# Mutating a nanobody against a NIPSNAP domain-containing protein

The target is a NIPSNAP domain-containing protein from Chloroflexota: MAILHTRIFQAKPGQAGPLVEHFKVAIEQMKSHGMNWDTRISTDYYSGRSDRVKVEWVVEDLGDVDADVAKVMEIPEAAAFLGGWIEQLNNMINYSDADNWTIVE

The starting nanobody, numbered sequentially rather than by an antibody scheme: QLQLVESGGGLVQAGGSMRLSCAASGFISGKTMGWHRQAPGKQRELVAKIFADTTSYDDSVKGRFTISRDNTKNTVYLQMNSLKVEDTAVYYCAAARFLDLGDPAYWGQGTQVTVSS

Folding the sequences together gives this model.
Amino acid sequence: MAILHTRIFQAKPGQAGPLVEHFKVAIEQMKSHGMNWDTRISTDYYSGRSDRVKVEWVVEDLGDVDADVAKVMEIPEAAAFLGGWIEQLNNMINYSDADNWTIVE
Amino acid sequence: QLQLVESGGGLVQAGGSMRLSCAASGFISGKTMGWHRQAPGKQRELVAKIFADTTSYDDSVKGRFTISRDNTKNTVYLQMNSLKVEDTAVYYCAAARFLDLGDPAYWGQGTQVTVSS
């Protein structure tokens, strides 16, 4: 049963655009290491909030996310990249949320 | 559901050393792992955290405590040297999910560390 895994990040003022680019870089880097999630990035525009970036993808099991990340982290270059990338992410956002939705056919 | 189990606590004399272990029921790679402590009547405080090879320490323990991990055993360690009576607390292992800003989602039950003079 497919699950839409959604991550919602509240960017600090002025950081929503840079945050989108930050995710694009990570998606390409992780693809080069074999982690290929079909990922959608969205921003909220004219919604009363203009500071959020949504990143989502479909998984069959939430455990797949943990396993894929763990596998990539065993690659030294990927782990070094993610370490720096996460530090910068944390500097760009105030908080993050996650939602999980069962996809109804 | 990730489960965390601490071990290695107990009674130790001031100036002594102790190593805490935290065994996880699943992957710790890709998570921010941390040790927190809570002294009687005080708020729980972050002691040390680790993500990949990046570590961070509270000022009160820098130079005395070392956090480390073994991803193949899904185990995190806290080596505590030059212990002081002020280090007496319940120590908790904690884990934050990938992309969760280092905010812990999983907590262990805690292990008591008592430093006697």

All structures and binding effects here are computed rather than measured, so they could be mistaken.

## S to T at position 29, G to A at 30, F to P at 98

In the binder's CDR1 loop, S29 rests on target A70 and M73, while G30 grazes V69 and M73. In CDR3, F98 packs against target V69 and I86, and its backbone hydrogen-bonds to R7. How do these mutations affect binding?

Predicted binding weakens, and the starting design remains the incumbent. The variant has no reliable pose, so its contacts cannot tell us which mutation is responsible.

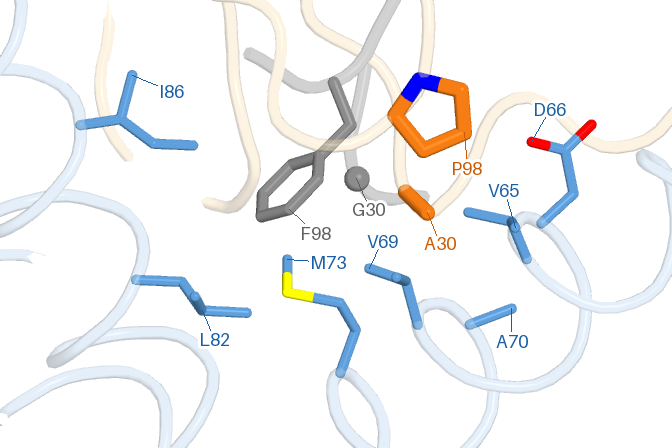
F to P at position 98 and G to A at 30, with old side chains gray, new ones orange, and target residues including V69, M73 and I86 blue. These views use one predicted model apiece and draw its polar contacts as dashes; the text goes by what most predictions agree on, which may be fewer bonds.

## F to Y at position 51, A to F at 52, D to Q at 100

The binder's F51, in CDR2, sits against target M73, L82, G83 and I86, and its neighbor A52 brushes M73 and A79. Binder D100, in CDR3, forms a salt bridge with target R7. Is it true that this variant and the incumbent bind about equally?

No, the variant is predicted to bind worse, and its placement is uncertain. Added bulk in CDR2 or the lost negative charge could each be the cause.

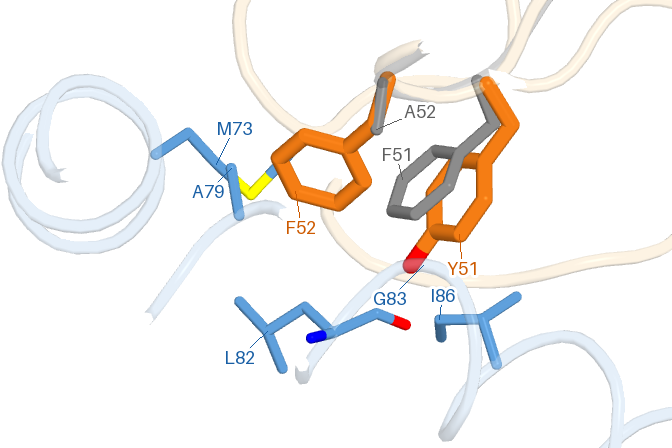
F to Y at position 51 and A to F at 52, overlaid on the earlier pose beside target M73, A79, L82 and I86.

## F to H at position 27, F to N at 98, D to S at 100

Binder F27, in CDR1, lies on target A67 and A70. Binder F98 covers target V69 and I86, and both its backbone and D100 engage target R7. What is the net effect on binding?

A large predicted loss, with no dependable pose. Making hydrophobic contacts polar while removing a salt bridge probably takes away too much at once.

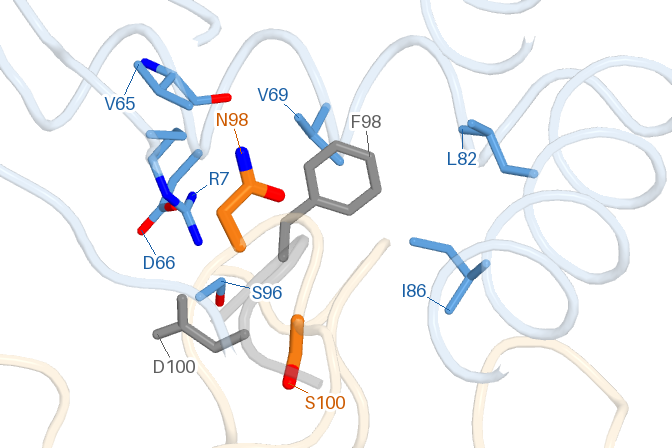
F to N at position 98 and D to S at 100, overlaid on the earlier pose near target R7, V69, I86 and S96.

## F to P at position 98

Here only the binder's F98 changes, the residue that touches target V69 and I86 and bonds through its backbone to R7. What does proline do to binding strength?

Predicted strength increases, and this design becomes the incumbent. P98 keeps the R7 bond and the V69 contact but lets go of I86. Binder R97 now meets target R7 and A98, while binder L99 gains target W37 and loses F9, W85 and its backbone bond to S96.

Proline restricts the backbone, so it may hold CDR3 in a suitable shape. Its earlier loss therefore seems to involve the accompanying mutations at 29 and 30.

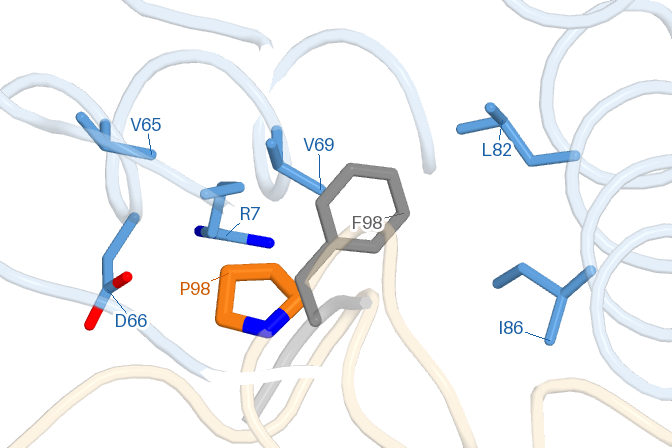
F to P at position 98, with target R7, V69 and I86.

## A to G at position 52, L to K at 101, D to K at 103

Binder A52 skims target M73. In CDR3, L101 lies against target N90, I93 and Y95, while D103 has no lasting partner. Does the variant bind about as well as the incumbent?

No, it is expected to bind worse. G52 still skims M73, and K103 finds no steady contact. K101 touches target N90 and I93 and hydrogen-bonds to their backbone, but it brings a positive charge close to target K12. Binder L99 gains packing, yet R97 loses its hold on target R7 and A98, and P98 loses its R7 bond. Charge repulsion and a disturbed CDR3 are plausible causes.

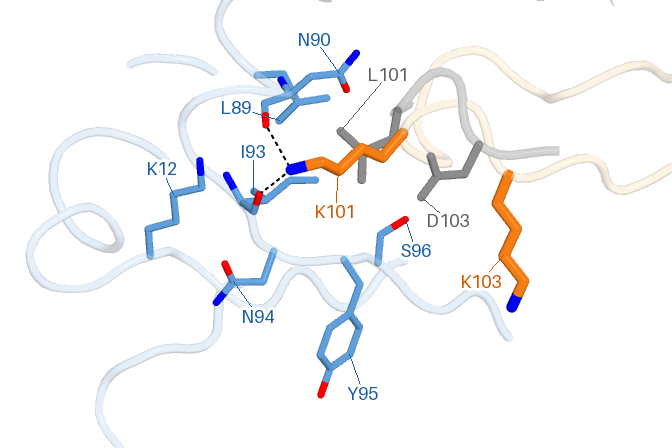
L to K at position 101 and D to K at 103, with target K12, N90, I93 and Y95.

## F to I at position 27, S to I at 29, P to D at 98

In the incumbent, F27 covers target D66, A67 and A70, and S29 also meets A70. Binder P98 contacts target V69 and R7. How does binding respond?

Predicted binding falls sharply, and no clear pose emerges. Aspartate gives up proline's rigidity and may be repelled by target D66, though the CDR1 mutations could matter as much.

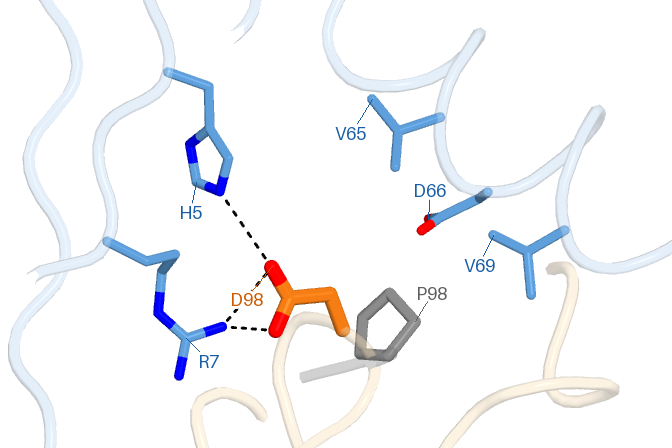
P to D at position 98, with target R7, D66 and V69.

## F to I at position 27, S to D at 29, R to N at 97

Binder F27 and S29 lean on the target helix around A70, while binder R97 reaches the target's strand residues R7 and A98. What is the net result of changing all three?

A large loss in modelled binding. The pose is too uncertain to read, but the design may weaken its grip on helix and strands together.

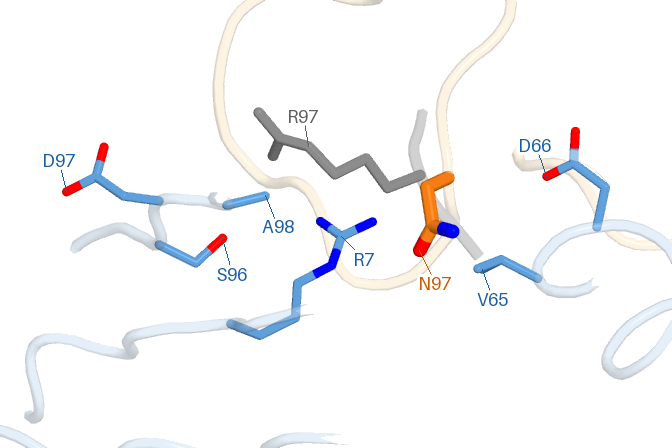
R to N at position 97, with target R7, D97 and A98.

## G to P at position 30, T to I at 55, L to Y at 101

Binder G30 only grazes target V69 and M73, and T55, in CDR2, makes no consistent contact. Binder L101 rests on target N90, I93 and Y95. True or false: this variant and the incumbent bind about equally?

False. The variant is predicted to bind better, and all three mutations carry forward. P30 nestles against target D66, V69 and A70, Y101 keeps N90 and I93, and I55 stays unengaged. Binder S29 and P98 lose their packing on target A70 and V69, respectively.

A proline that fills space against the helix and stiffens CDR1 is an appealing explanation, but this design does not isolate it.

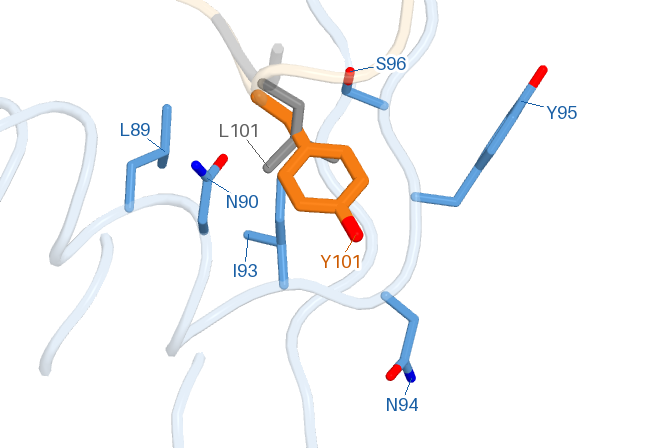
L to Y at position 101, with target N90, I93 and Y95.

## K to Y at position 31

The binder's K31, in CDR1, forms a salt bridge with target D66. On balance, what does tyrosine do here?

It brings a net loss in predicted binding. Y31 hydrogen-bonds to D66 and packs against it, but the pose shifts. Binder R97 takes up a salt bridge with D66 and S29 meets target M73, while F27 leaves target D66, A67 and A70. Lysine's charge pairing probably helps seat CDR1 in a way that a bulky, neutral ring cannot.

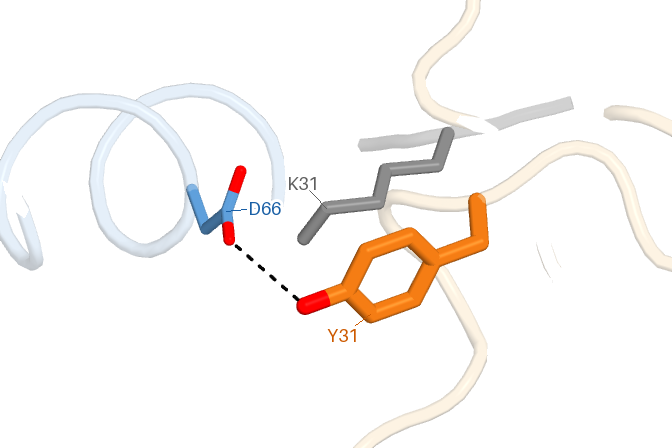
K to Y at position 31, with target D66.

## S to F at position 29, R to L at 97, D to Q at 100

Binder S29 lightly touches target A70 and M73. Binder R97 packs against target A98 and the like-charged R7, and bonds to the S96 backbone. Binder D100 pairs with target R7, touches F9 and hydrogen-bonds to S96. What happens to binding strength?

It drops steeply in the prediction, leaving no trustworthy pose. Disrupting the polar network on the target's strands is a likely cost, and phenylalanine may also crowd the helix.

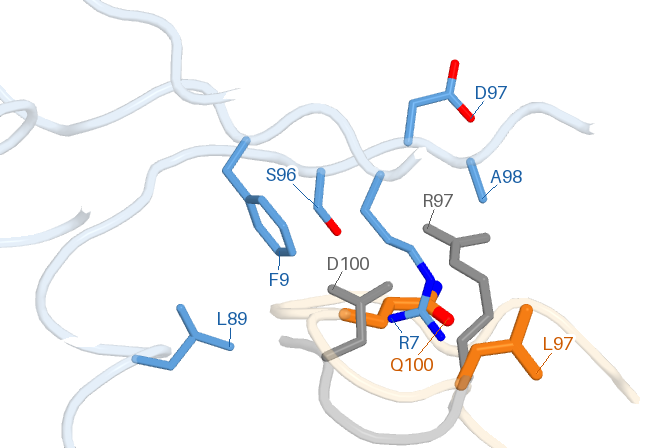
R to L at position 97 and D to Q at 100, overlaid on the earlier pose near target R7, F9, S96 and A98.

## F to Y at position 27, A to G at 52, Y to H at 101

Binder F27 lies across target D66, A67 and A70. Binder A52 now rests on target A79, and Y101 on target N90 and I93. Is this variant about level with the incumbent?

No, its computed binding is better, and it becomes the incumbent. Y27 and H101 keep their predecessors' partners, while G52 gives up A79 and just brushes target M73. The contacts do not explain the gain. Glycine at 52 has now appeared in both a gain and a loss, so it earns no credit by itself.

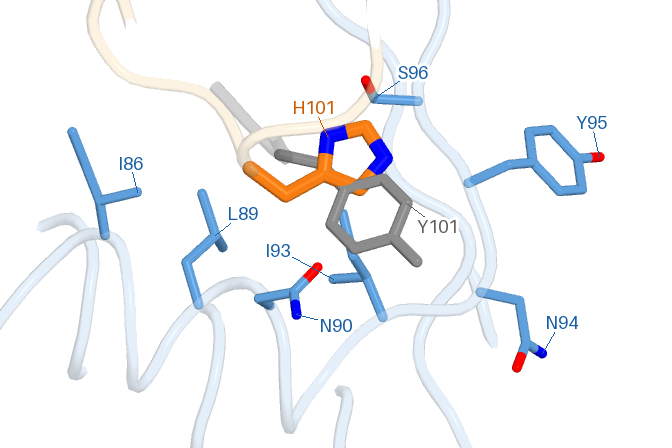
Y to H at position 101, with target N90, I93 and Y95.

## Y to W at position 27, S to F at 29, L to P at 99

Binder Y27 covers target D66, A67 and A70, with S29 at the edge of that helix. In CDR3, L99 tucks against target W37, V69 and W85, and its backbone hydrogen-bonds to R7. What is the overall effect?

A large net loss is predicted, with no settled pose. Proline lacks both leucine's reach and a backbone NH, which could undo those contacts. The larger CDR1 rings may contribute too.

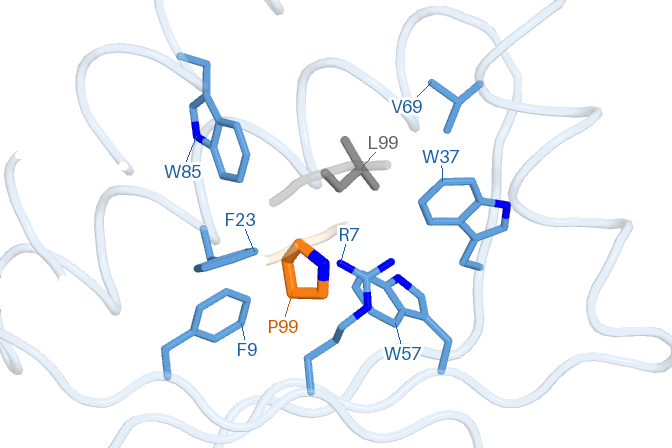
L to P at position 99, overlaid on the earlier pose among target R7, W37, V69 and W85.

## L to R at position 99

This design changes only binder L99, which sits among the target's hydrophobic W37, V69 and W85. What is the impact of arginine?

Predicted binding decreases greatly, and the binder can no longer be placed reliably. The likely reason is that a long, charged side chain is costly to bury in such greasy surroundings, especially with the target's positive R7 nearby.

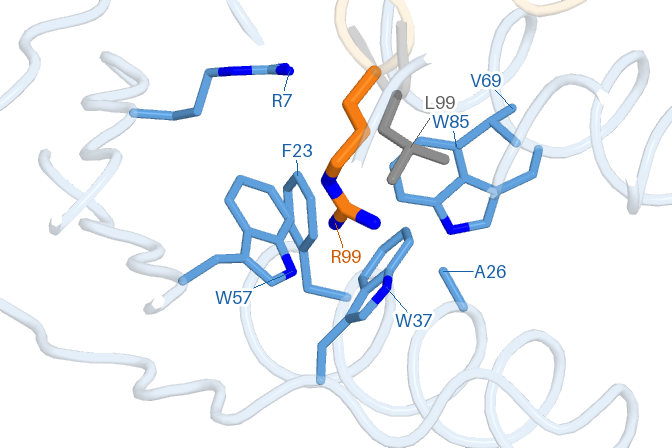
L to R at position 99, overlaid on the earlier pose among target R7, F23, W37, W57 and W85.

## S to I at position 29, T to A at 32, D to E at 100

In CDR1, S29 grazes target A70 and M73, and T32 grazes I86. Binder D100 makes its salt bridge to target R7 and a hydrogen bond to S96. Do variant and incumbent bind about equally?

No, the variant is predicted to bind far worse, and its pose is unresolved. Glutamate keeps the charge, but its extra length may spoil the fit. Either CDR1 mutation could also be responsible.

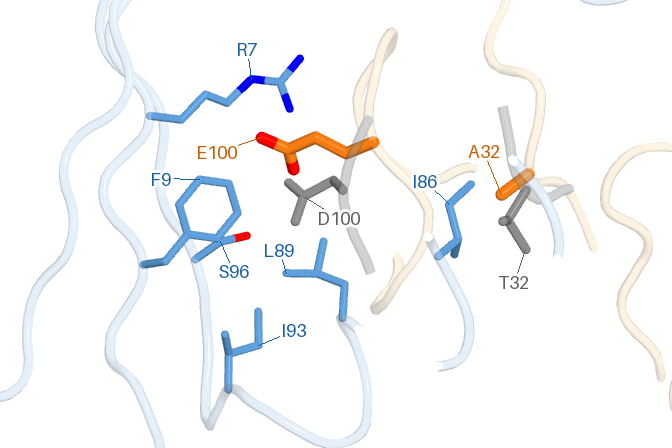
D to E at position 100 and T to A at 32, overlaid on the earlier pose near target R7, I86 and S96.

## S to I at position 29, R to M at 97, L to W at 99

Binder S29 skims the target helix, and L99 occupies the hydrophobic patch around target W37. Binder R97 packs along target R7, D97 and A98, forming a salt bridge with D97. What is the net change in binding?

A heavy predicted loss, without a credible pose. Methionine cannot keep the salt bridge and tryptophan may be too large for leucine's place, but neither effect can be separated from the mutation at 29.

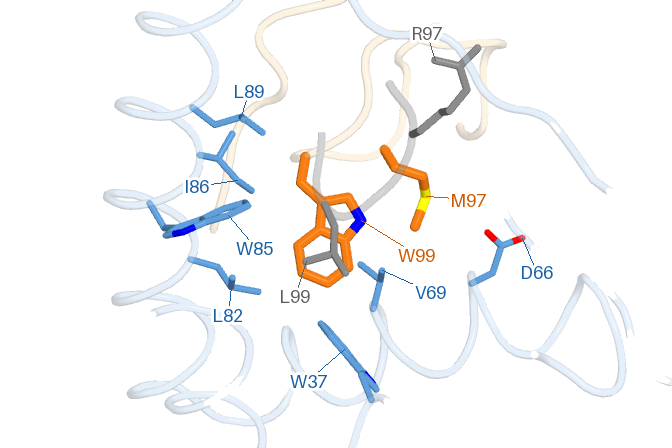
L to W at position 99 and R to M at 97, with target W37, D66, V69 and W85.

## Y to F at position 27, K to Y at 31, T to I at 32

Binder Y27 lies on target D66, A67 and A70. Binder K31 pairs with target D66, and T32 brushes target I86. How do these CDR1 mutations affect binding?

Modelled binding decreases, and the pose shifts. F27 loses steady contact, Y31 packs against D66 and hydrogen-bonds to it, and I32 still only brushes I86. Binder F51 and P98 pick up target V69 and I86, respectively, but P98 loses its R7 bond, and R97 trades target R7 and A98 for a salt bridge with D66. The resemblance to the lone tyrosine mutation at 31 suggests the same cause.

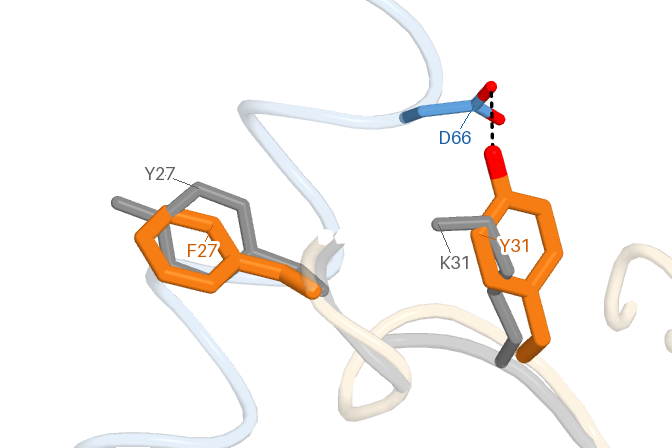
Y to F at position 27 and K to Y at 31 near target D66, with the old binder overlaid on the new pose.

## What the predictions favor

The best design overall is: QLQLVESGGGLVQAGGSMRLSCAASGYISPKTMGWHRQAPGKQRELVAKIFGDTISYDDSVKGRFTISRDNTKNTVYLQMNSLKVEDTAVYYCAAARPLDHGDPAYWGQGTQVTVSS

It carries F to Y at position 27, G to P at 30, A to G at 52, T to I at 55, F to P at 98 and L to H at 101. It is predicted to bind far better than the start, with a confidently modelled interface.

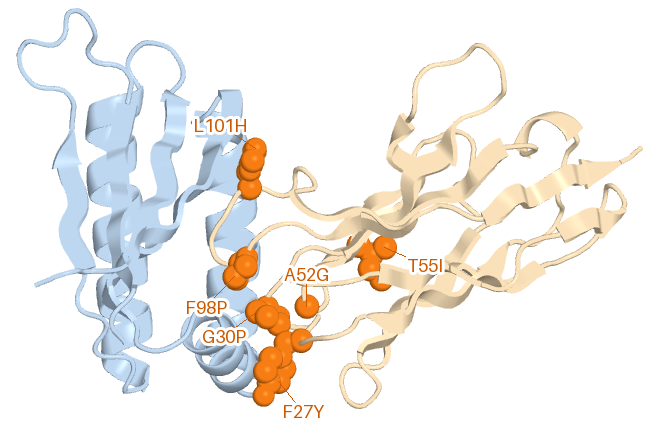
The whole final complex, with the target pale blue, the binder pale orange and side chains that differ from the start as orange spheres.

In CDR3, the predictions favor proline at 98 and leucine at 99, both with backbone bonds to target R7. Proline beats phenylalanine in a direct comparison, and leucine suits the target's W37, V69 and W85 far better than arginine does. On either side, binder R97 pairs with target D97, and binder D100 with target R7. Every design replacing either one loses, though always alongside other mutations. At 101, leucine, tyrosine and histidine all sit against target N90 and I93, while lysine near target K12 looks risky.

Along the target's helices, the predictions favor phenylalanine or tyrosine at binder position 27, proline at 30, and lysine at 31 to pair with target D66. Binder F51 supplies a hydrophobic ring against target M73, L82 and I86. Of these positions, only 31 is tested alone, and the contacts show no clear role for binder G52 or I55.

The clearest things to avoid are arginine at 99 and tyrosine at 31. The predictions also lean toward keeping the small serine at 29, since every design that enlarges it loses, although none changes it alone.